Designing a nanobody against perlucin-like protein from Saccostrea cucullata

Target sequence: MFGNDKRTWFESKVVCNTKNAYLAKVETPRENDWIIQQLFALNKGLHWMGGNTLRKVGDWNWESTNEKIGYTFFHPTEPNSPTSERCLCYFTDDKNAFYWGDFQCSAKLSYICERDN

Starting nanobody, numbered sequentially rather than by an antibody scheme: QVQLQESGGGLVQAGGSLRLSCAASGTTDGILIMGWYRQAPGKERELVAGITNLGGTRYADSVKSRFTISRDNAKNTVYLQMNSLKPEDTAVYYCAAFVSGYRPTFYWGQGTQVTVSS

Predicted structure:
Amino acid sequence: MFGNDKRTWFESKVVCNTKNAYLAKVETPRENDWIIQQLFALNKGLHWMGGNTLRKVGDWNWESTNEKIGYTFFHPTEPNSPTSERCLCYFTDDKNAFYWGDFQCSAKLSYICERDN
Amino acid sequence: QVQLQESGGGLVQAGGSLRLSCAASGTTDGILIMGWYRQAPGKERELVAGITNLGGTRYADSVKSRFTISRDNAKNTVYLQMNSLKPEDTAVYYCAAFVSGYRPTFYWGQGTQVTVSS
Repeated sequence: MFGNDKRTWFESKVVCNTKNAYLAKVETPRENDWIIQQLFALNKGLHWMGGNTLRKVGDWNWESTNEKIGYTFFHPTEPNSPTSERCLCYFTDDKNAFYWGDFQCSAKLSYICERDN
Repeated sequence: QVQLQESGGGLVQAGGSLRLSCAASGTTDGILIMGWYRQAPGKERELVAGITNLGGTRYADSVKSRFTISRDNAKNTVYLQMNSLKPEDTAVYYCAAFVSGYRPTFYWGQGTQVTVSS
């Protein structure tokens, strides 16, 4: 599920929860590839997902499960602001390629909700 | 590595049609998106059309309804059907492939000239 309205990371978490969902957790390359293909086809910009370091700077965890993030897809220059950019998003470069990046959690972006069965 | 070979460019009168082809070879397993960009003199390179492995498509507003992108998955080839061509479509057209892999990588073809005369 893709949220089109721009929200902070915290607001996006709440919105996903009201839909019986949560900010997306991306654990496999297949899952990542699927999301990138949707974002590309929909001409979508930056999107929040559930990764964050809010419990401890430098420790990336998925909000929905509190599990440490194992699979990553960061741009080579990311993460680059560990104390101020603590929430994970998809972003695009000037070639329309998609990557993960760390952003200030207060930024208002679109967002991705995931739902279990 | 991925190699991209373009074909089908040329000179055409306004209102005419061209079909571009781009064949991918090499280590093509990780190609997630293929598409066409164009660059006119003095302008930045812009996305014209793209297609994903799942068949999702994206078009620049300036070419919607006139251009159609398609792919042949068996041949790792994408096509751009360009109808109702206008002089402003004149540009070098580049095939591109986005490979997700371990490091996301963008590959480019050499470019093919499309010239639309009035």

Every structure and outcome below was computed, and none was measured in an assay.

1. The first candidate, N53T+V99Q, had stronger predicted binding than the starting nanobody and became the working design. In CDR2, T53 kept the backbone hydrogen bond that N53 had made to target Q37, while CDR3 position 99 had no lasting contact before or after. Elsewhere, binder F98 gained contact with target F73, and framework L47 left target F40. The mutated residues' own contacts did not explain the gain.

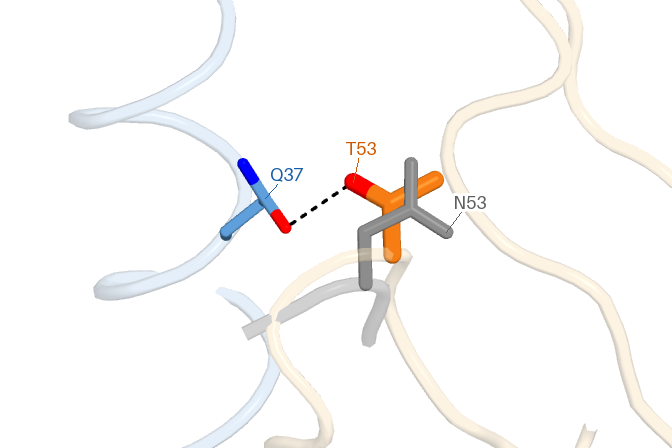
N53T beside target Q37, with the old side chain in gray, the new one in orange and the target in blue. Dashes in these pictures mark polar contacts in a single prediction; the text goes by what most predictions agree on, which may be fewer bonds.

2. With T52A+G56D+G101S, predicted binding was far weaker. T52 in CDR2 had hydrogen-bonded to target Q37 and rested against Q37 and F40, whereas the glycines only grazed target A41 and F73, respectively. The model could not place this candidate reliably. Alanine lacks threonine's hydroxyl, and replacing glycine restricts a loop's shape, so several causes were possible.

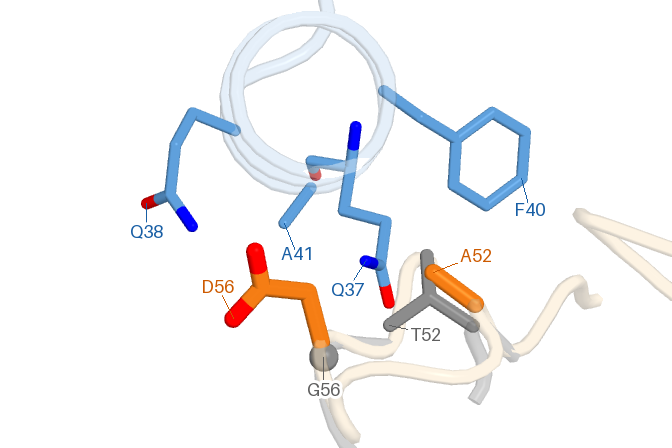
T52A and G56D, overlaid on the earlier pose, with target Q37, Q38, F40 and A41.

3. R58Y+F98N+S100R was predicted to be very harmful and gave no trustworthy pose. In the working design, CDR2 residue R58 lay along target F40 and hydrogen-bonded to N43 and N96. In CDR3, F98 touched target F73 and A97, and S100 hydrogen-bonded to target D33. Polar anchors and an aromatic surface were replaced together, so the blame could not be divided.

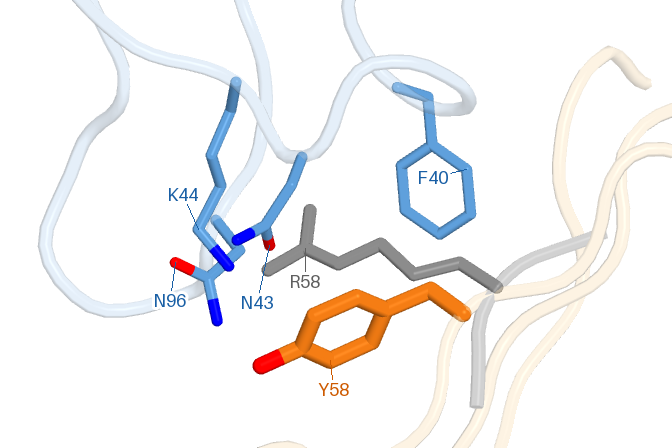
R58Y with target F40, N43, K44 and N96.

4. T53S+F106Q left predicted affinity about the same and was not kept. S53 preserved the backbone bond to target Q37 and added a side-chain bond to it. In CDR3, Q106 hydrogen-bonded to the backbone of target K95, where F106 had simply leaned against that residue. Binder I33 also reached target F98, and Y37 bonded to target N96. Extra hydrogen bonds need not be a net gain, since polar groups give up water to form them.

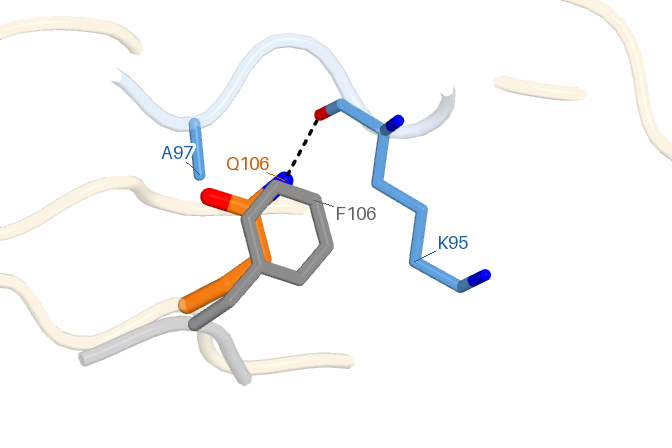
F106Q with target K95 and A97.

5. For G56L+T105F, predicted affinity was higher, and both mutations entered the working design. G56 in CDR2 had only brushed target A41, but leucine reached across Q37 and A41 on the target helix. CDR3 position 105 had no persistent contact as either residue at this stage. Covering more of the helix with a nonpolar side chain was the likelier explanation, although the mutations were not tested apart.

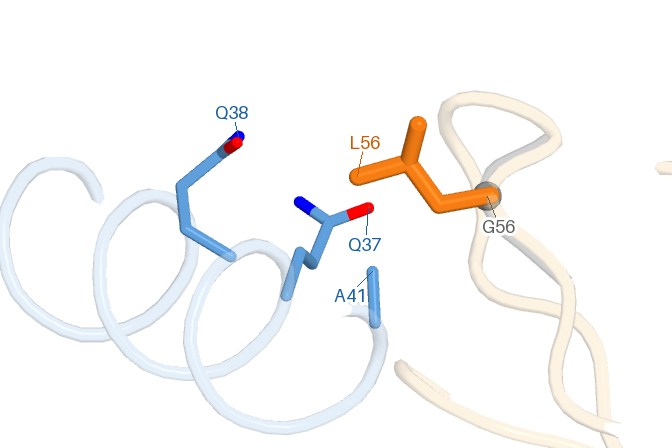
G56L with target Q37, Q38 and A41.

6. R103G+P104A+F106K, all in CDR3, was predicted to be helpful and became the working design. R103 had hardly reached target F73, whereas G103 formed a backbone-to-backbone hydrogen bond with target F98. P104 had rested on target F73 and Y99, and A104 sat against A97 instead. K106 gave up the contacts of F106 with target K95 and A97.

The surroundings adjusted too: binder Y37 switched its hydrogen bond from target K95 to N96, L47 returned to target F40, and binder F98 met target F98. T52 lost touch with target F40, and R58 packed less against N96. In this design F105 lay against target F40 and N96. Removing proline and introducing glycine may have freed the loop to pair with the target strand.

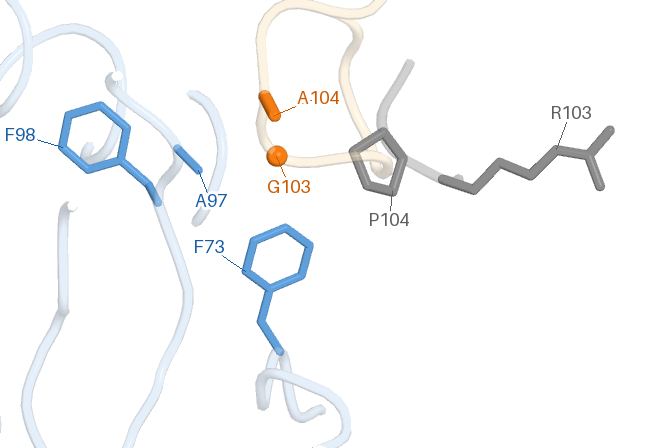
P104A and R103G near target F73, A97 and F98, with the previous binder overlaid on the new pose.

7. T52K+T53K+T57I made predicted binding much weaker, and no reliable complex emerged. In the working design, T52 and T53 hydrogen-bonded to target Q37, while T57 only skimmed target A41. Long, positively charged lysines were probably a poor fit where short side chains had sat close to the helix, and may also have repelled each other.

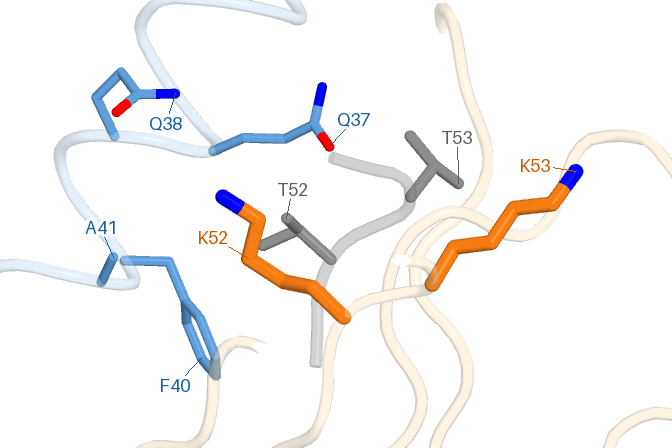
T52K and T53K with target Q37, Q38, F40 and A41.

8. Predicted affinity was far lower for T52L+R58N. L52 lay against target Q37 and F40 but could not supply threonine's hydrogen bond. N58 still touched target F40 and bonded to its backbone, yet no longer reached N43 or N96. Binder T53 and L54 also lost their bonds to target Q37. The added nonpolar contact apparently could not make up for this loss of CDR2's polar network.

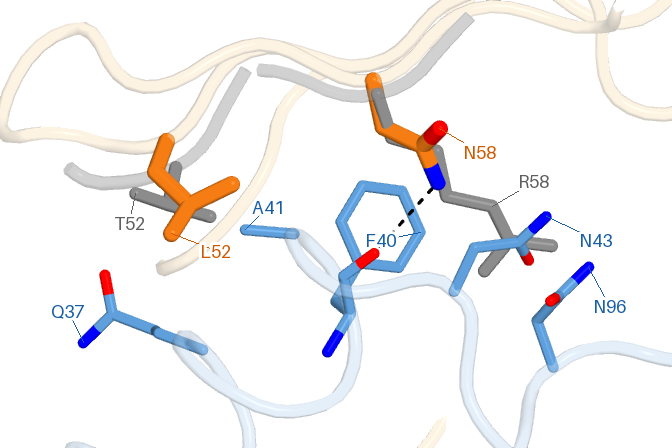
R58N and T52L with target Q37, F40, A41, N43 and N96.

9. The candidate G50N+T53L had much weaker predicted binding and an uncertain placement. G50 in CDR2 had been just within reach of target F40, so a side chain there may have crowded the ring. Leucine at 53 also removed the hydroxyl available to target Q37. Either mutation could have been responsible.

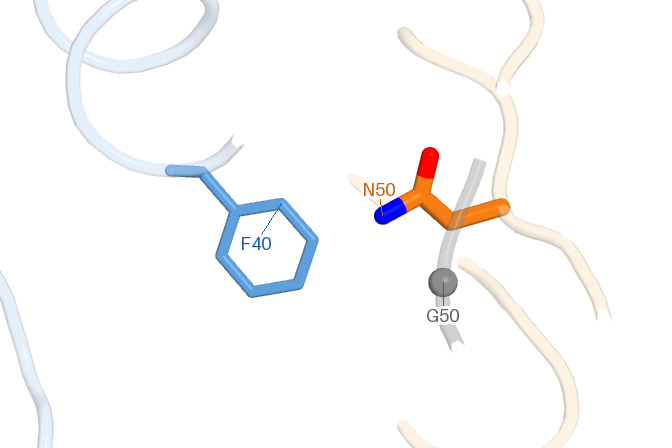
G50N beside target F40.

10. L32V+L54R+S100R was predicted to be harmful. In CDR1, the shorter V32 kept contact with target D33 but lost Q37. R54 preserved leucine's interactions with target Q37 and added contact with W34, while R100 replaced serine's hydrogen bond to target D33 with a salt bridge. That attractive-looking charge pair did not carry the candidate, perhaps because exposed salt bridges often gain little and the helix was less well covered at Q37.

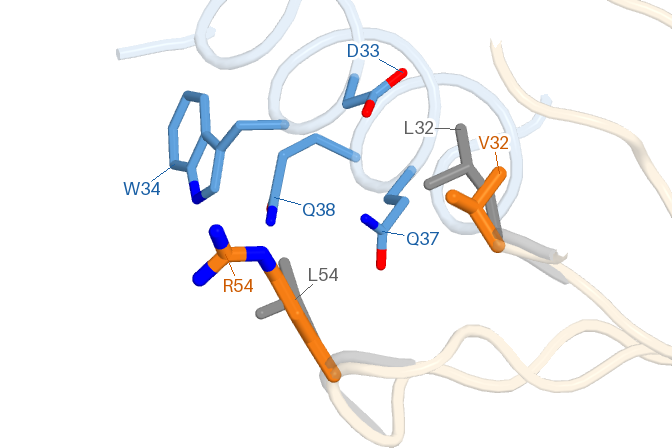
L54R and L32V with target D33, W34, Q37 and Q38.

11. F98L+Y102K lowered predicted affinity. Binder F98 had lain against target I36 and F98, and leucine retained only the contact with F98. Nearby in CDR3, position 102 stayed at the fringe of target F73. The clearest change was therefore the lost contact with I36, suggesting that the larger aromatic ring filled this nonpolar patch better.

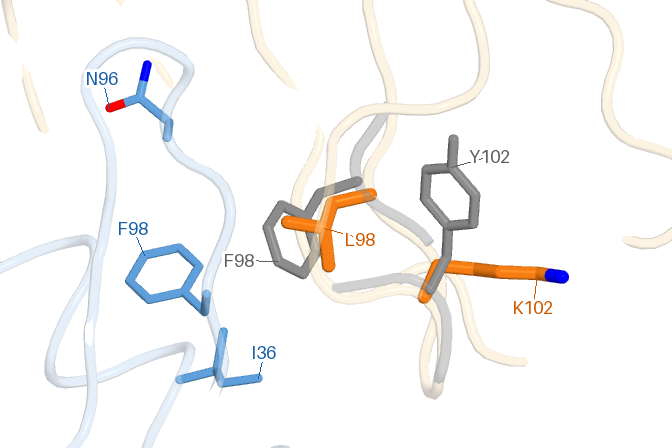
F98L and Y102K with target I36, N96 and F98.

12. With L56H+G101Y+F105K, predicted binding was much weaker. The pose shifted, and H56 touched target Q37, F40 and A41 where leucine had covered Q38 and A41. Y101 found no steady partner, and K105 lost phenylalanine's contacts with target F40 and N96. Binder L47 left target F40, and Y37 and R58 lost their bonds to target N96. New contacts from binder I33 and Y37 did not compensate. Exchanging a ring for a charge beside target F40 plausibly contributed.

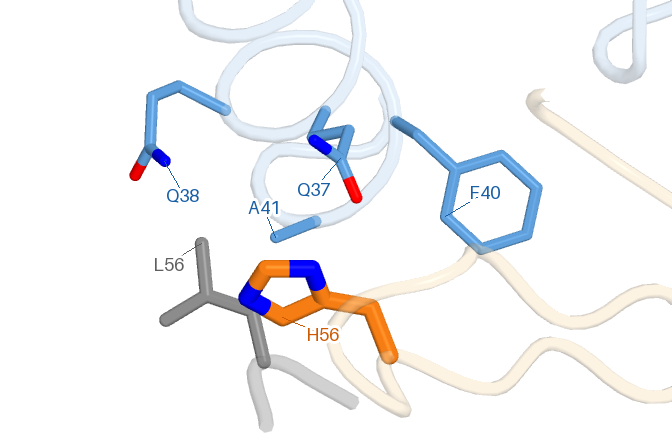
L56H with target Q37, Q38, F40 and A41.

13. L32H+Y102M was predicted to be very harmful, leaving the model unsure where the nanobody sat. L32 had fitted against target D33 and Q37, whereas Y102 had scarcely met target F73. A rigid, polar histidine may have suited the helix surface poorly, though an effect of M102 on the shape of CDR3 could not be excluded.

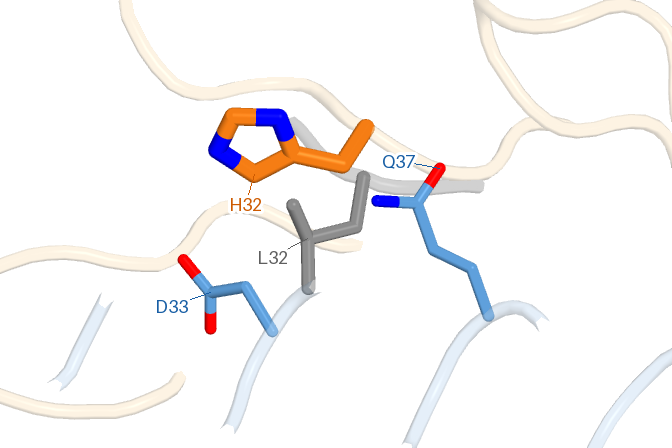
L32H, overlaid on the earlier pose, with target D33 and Q37.

14. For R58S+G103A, predicted affinity was far lower. A103 preserved the backbone pairing with target F98. S58 kept its interactions with target F40 but was too short to bond to N43 and N96, and binder T52 and L54 lost their bonds to target Q37. The resemblance to candidate 8 pointed toward arginine's reach as a support for the whole CDR2 arrangement.

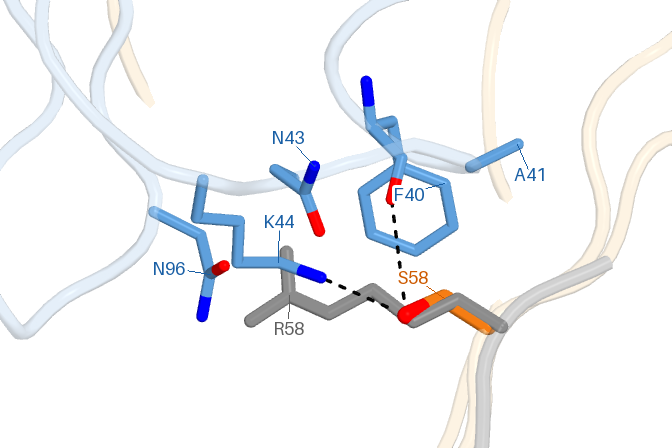
R58S with target F40, A41, N43, K44 and N96.

15. G30N+S100T+G103Y gave weaker predicted binding. CDR1 position 30 remained without a steady partner, and T100 kept the hydrogen bond to target D33. Y103 retained the backbone pairing with target F98, spread over target F73, F74, H75, P76 and Y99, and bonded to the backbone of F74. These contacts did not explain the decline, but showed that a larger footprint need not score as a better interface.

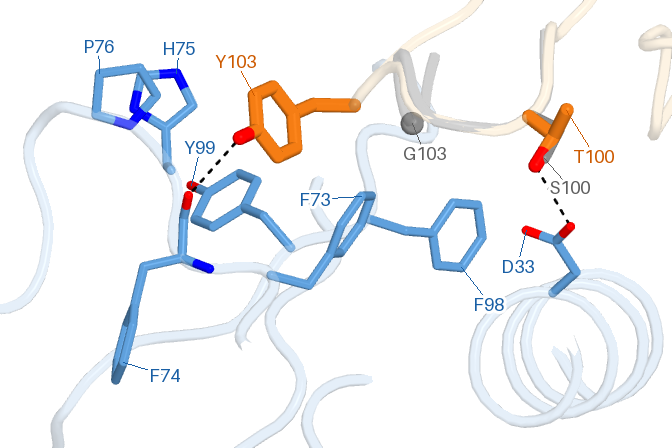
G103Y and S100T with target D33, F73 through P76, F98 and Y99.

16. L54Y+R58L was predicted to be harmful. Y54 touched target W34 and Q37 but lost the backbone bond to Q37, and T52 lost its bond to Q37 as well. L58 rested against target F40 and K44 with none of arginine's hydrogen bonds. Leucine could apparently mimic the nonpolar stem of arginine, but not its polar tip.

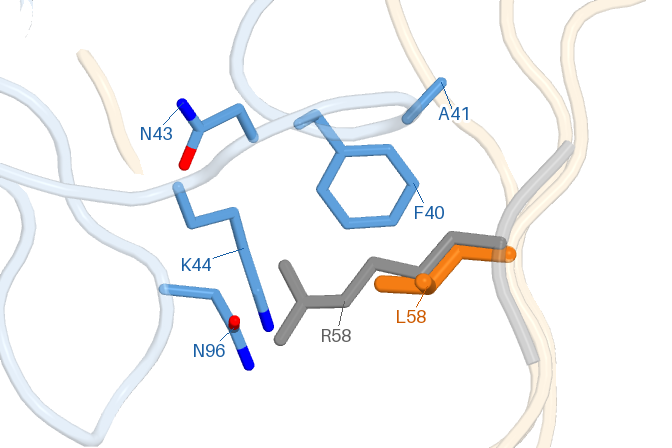
R58L with target F40, A41, N43, K44 and N96.

17. After T52Y+F98Q, predicted binding was far weaker, with no dependable pose. Tyrosine put a bulky ring where threonine had bonded closely to target Q37, and glutamine put a polar group where binder F98 had covered target I36 and F98. Every candidate that replaced T52 fared much worse, consistent with a need for both small size and a hydroxyl, though each carried other mutations.

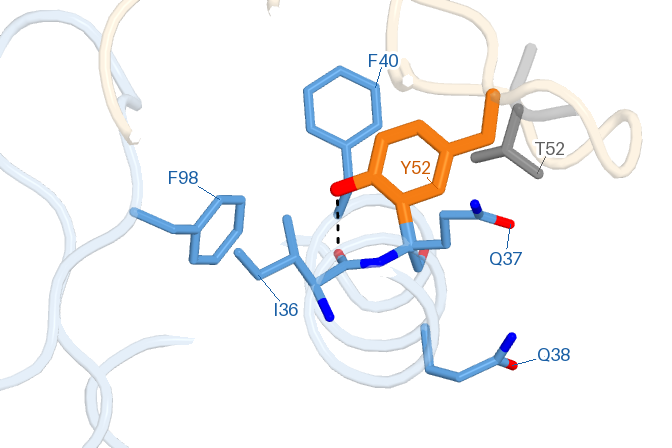
T52Y with target I36, Q37, Q38, F40 and F98.

18. I33L+A104W had lower predicted affinity. L33 in CDR1 still touched target F40, and W104 still touched target A97, gaining no new partner despite its size. Binder L54 lost its backbone bond to target Q37. The altered shapes may have nudged the nanobody slightly, but the contacts offered only a partial explanation.

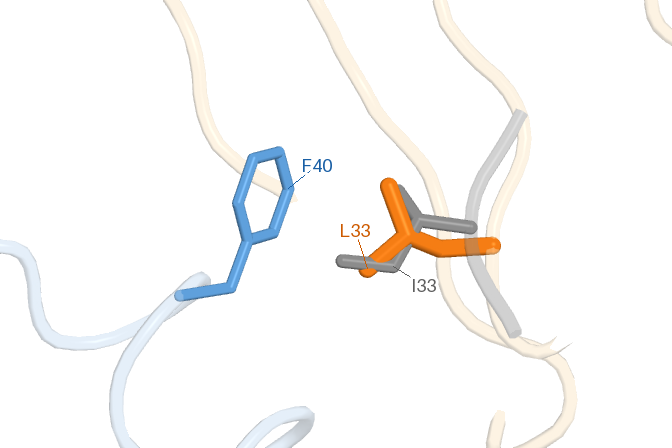
I33L beside target F40.

19. I33L+G103N+F105M was predicted to be very harmful. In a shifted pose, L33 extended from target F40 to N96 and F98, but N103 lost the backbone pairing with target F98, and M105 lost phenylalanine's contacts with target F40 and N96. Binder Y37, L47 and L56 parted from target N96, F40 and Q38, respectively, despite gains by T52, R58 and binder F98. As in candidate 12, replacing F105 accompanied a shift, suggesting that its ring helped seat the nanobody.

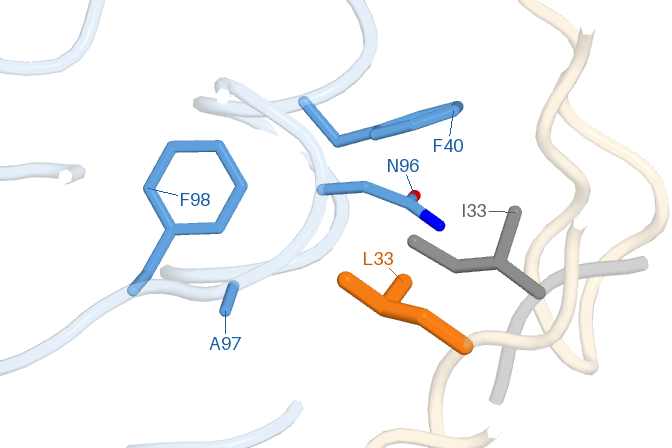
I33L with target F40, N96, A97 and F98.

The best design overall was candidate 6, which carried N53T+G56L+V99Q+R103G+P104A+T105F+F106K. Its predicted binding was far stronger than that of the starting nanobody, and its interface was modelled with confidence.

Final sequence: QVQLQESGGGLVQAGGSLRLSCAASGTTDGILIMGWYRQAPGKERELVAGITTLGLTRYADSVKSRFTISRDNAKNTVYLQMNSLKPEDTAVYYCAAFQSGYGAFKYWGQGTQVTVSS

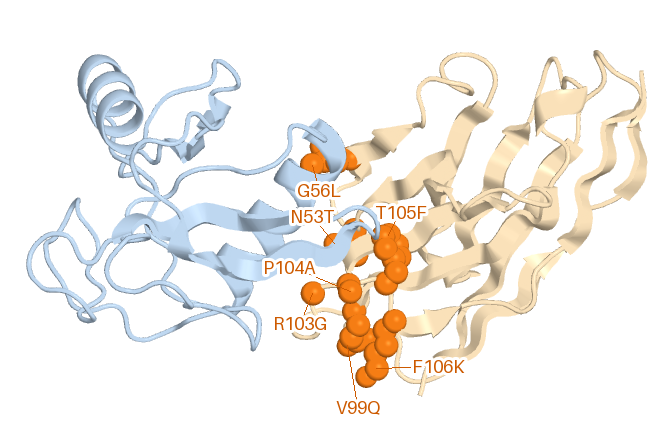
The final complex, with the target in pale blue, the binder in pale orange and the side chains that differ from the start as orange spheres.

The predictions favored a binder that held both the target helix from D33 to A41 and the strand from N96 to F98. Because mutations always came in groups, the preference at each position remains an inference. On the helix, target Q37 was best served by small hydroxyl-bearing residues at binder 52 and 53 and by backbone bonds from 53 and 54. Leucines at 32, 54 and 56 covered the helix surface, and S100 bonded to target D33. Target F40 suited nonpolar neighbors, namely binder I33, L47 and F105, along with R58, whose long side chain also bonded to target N43 and N96.

Along the strand, the predictions favored an aromatic ring at binder 98 against target I36 and F98, glycine at 103 for backbone pairing, a small residue at 104 beside target A97, and framework Y37 bonded to target N96. They disfavored candidates that shortened R58, replaced T52, put long side chains at 53, removed the rings at 98 or 105, or added bulk at 50, 103 or 104. Extra contacts or a new salt bridge were not enough to raise predicted affinity when they came with such changes or with other mutations around the helix.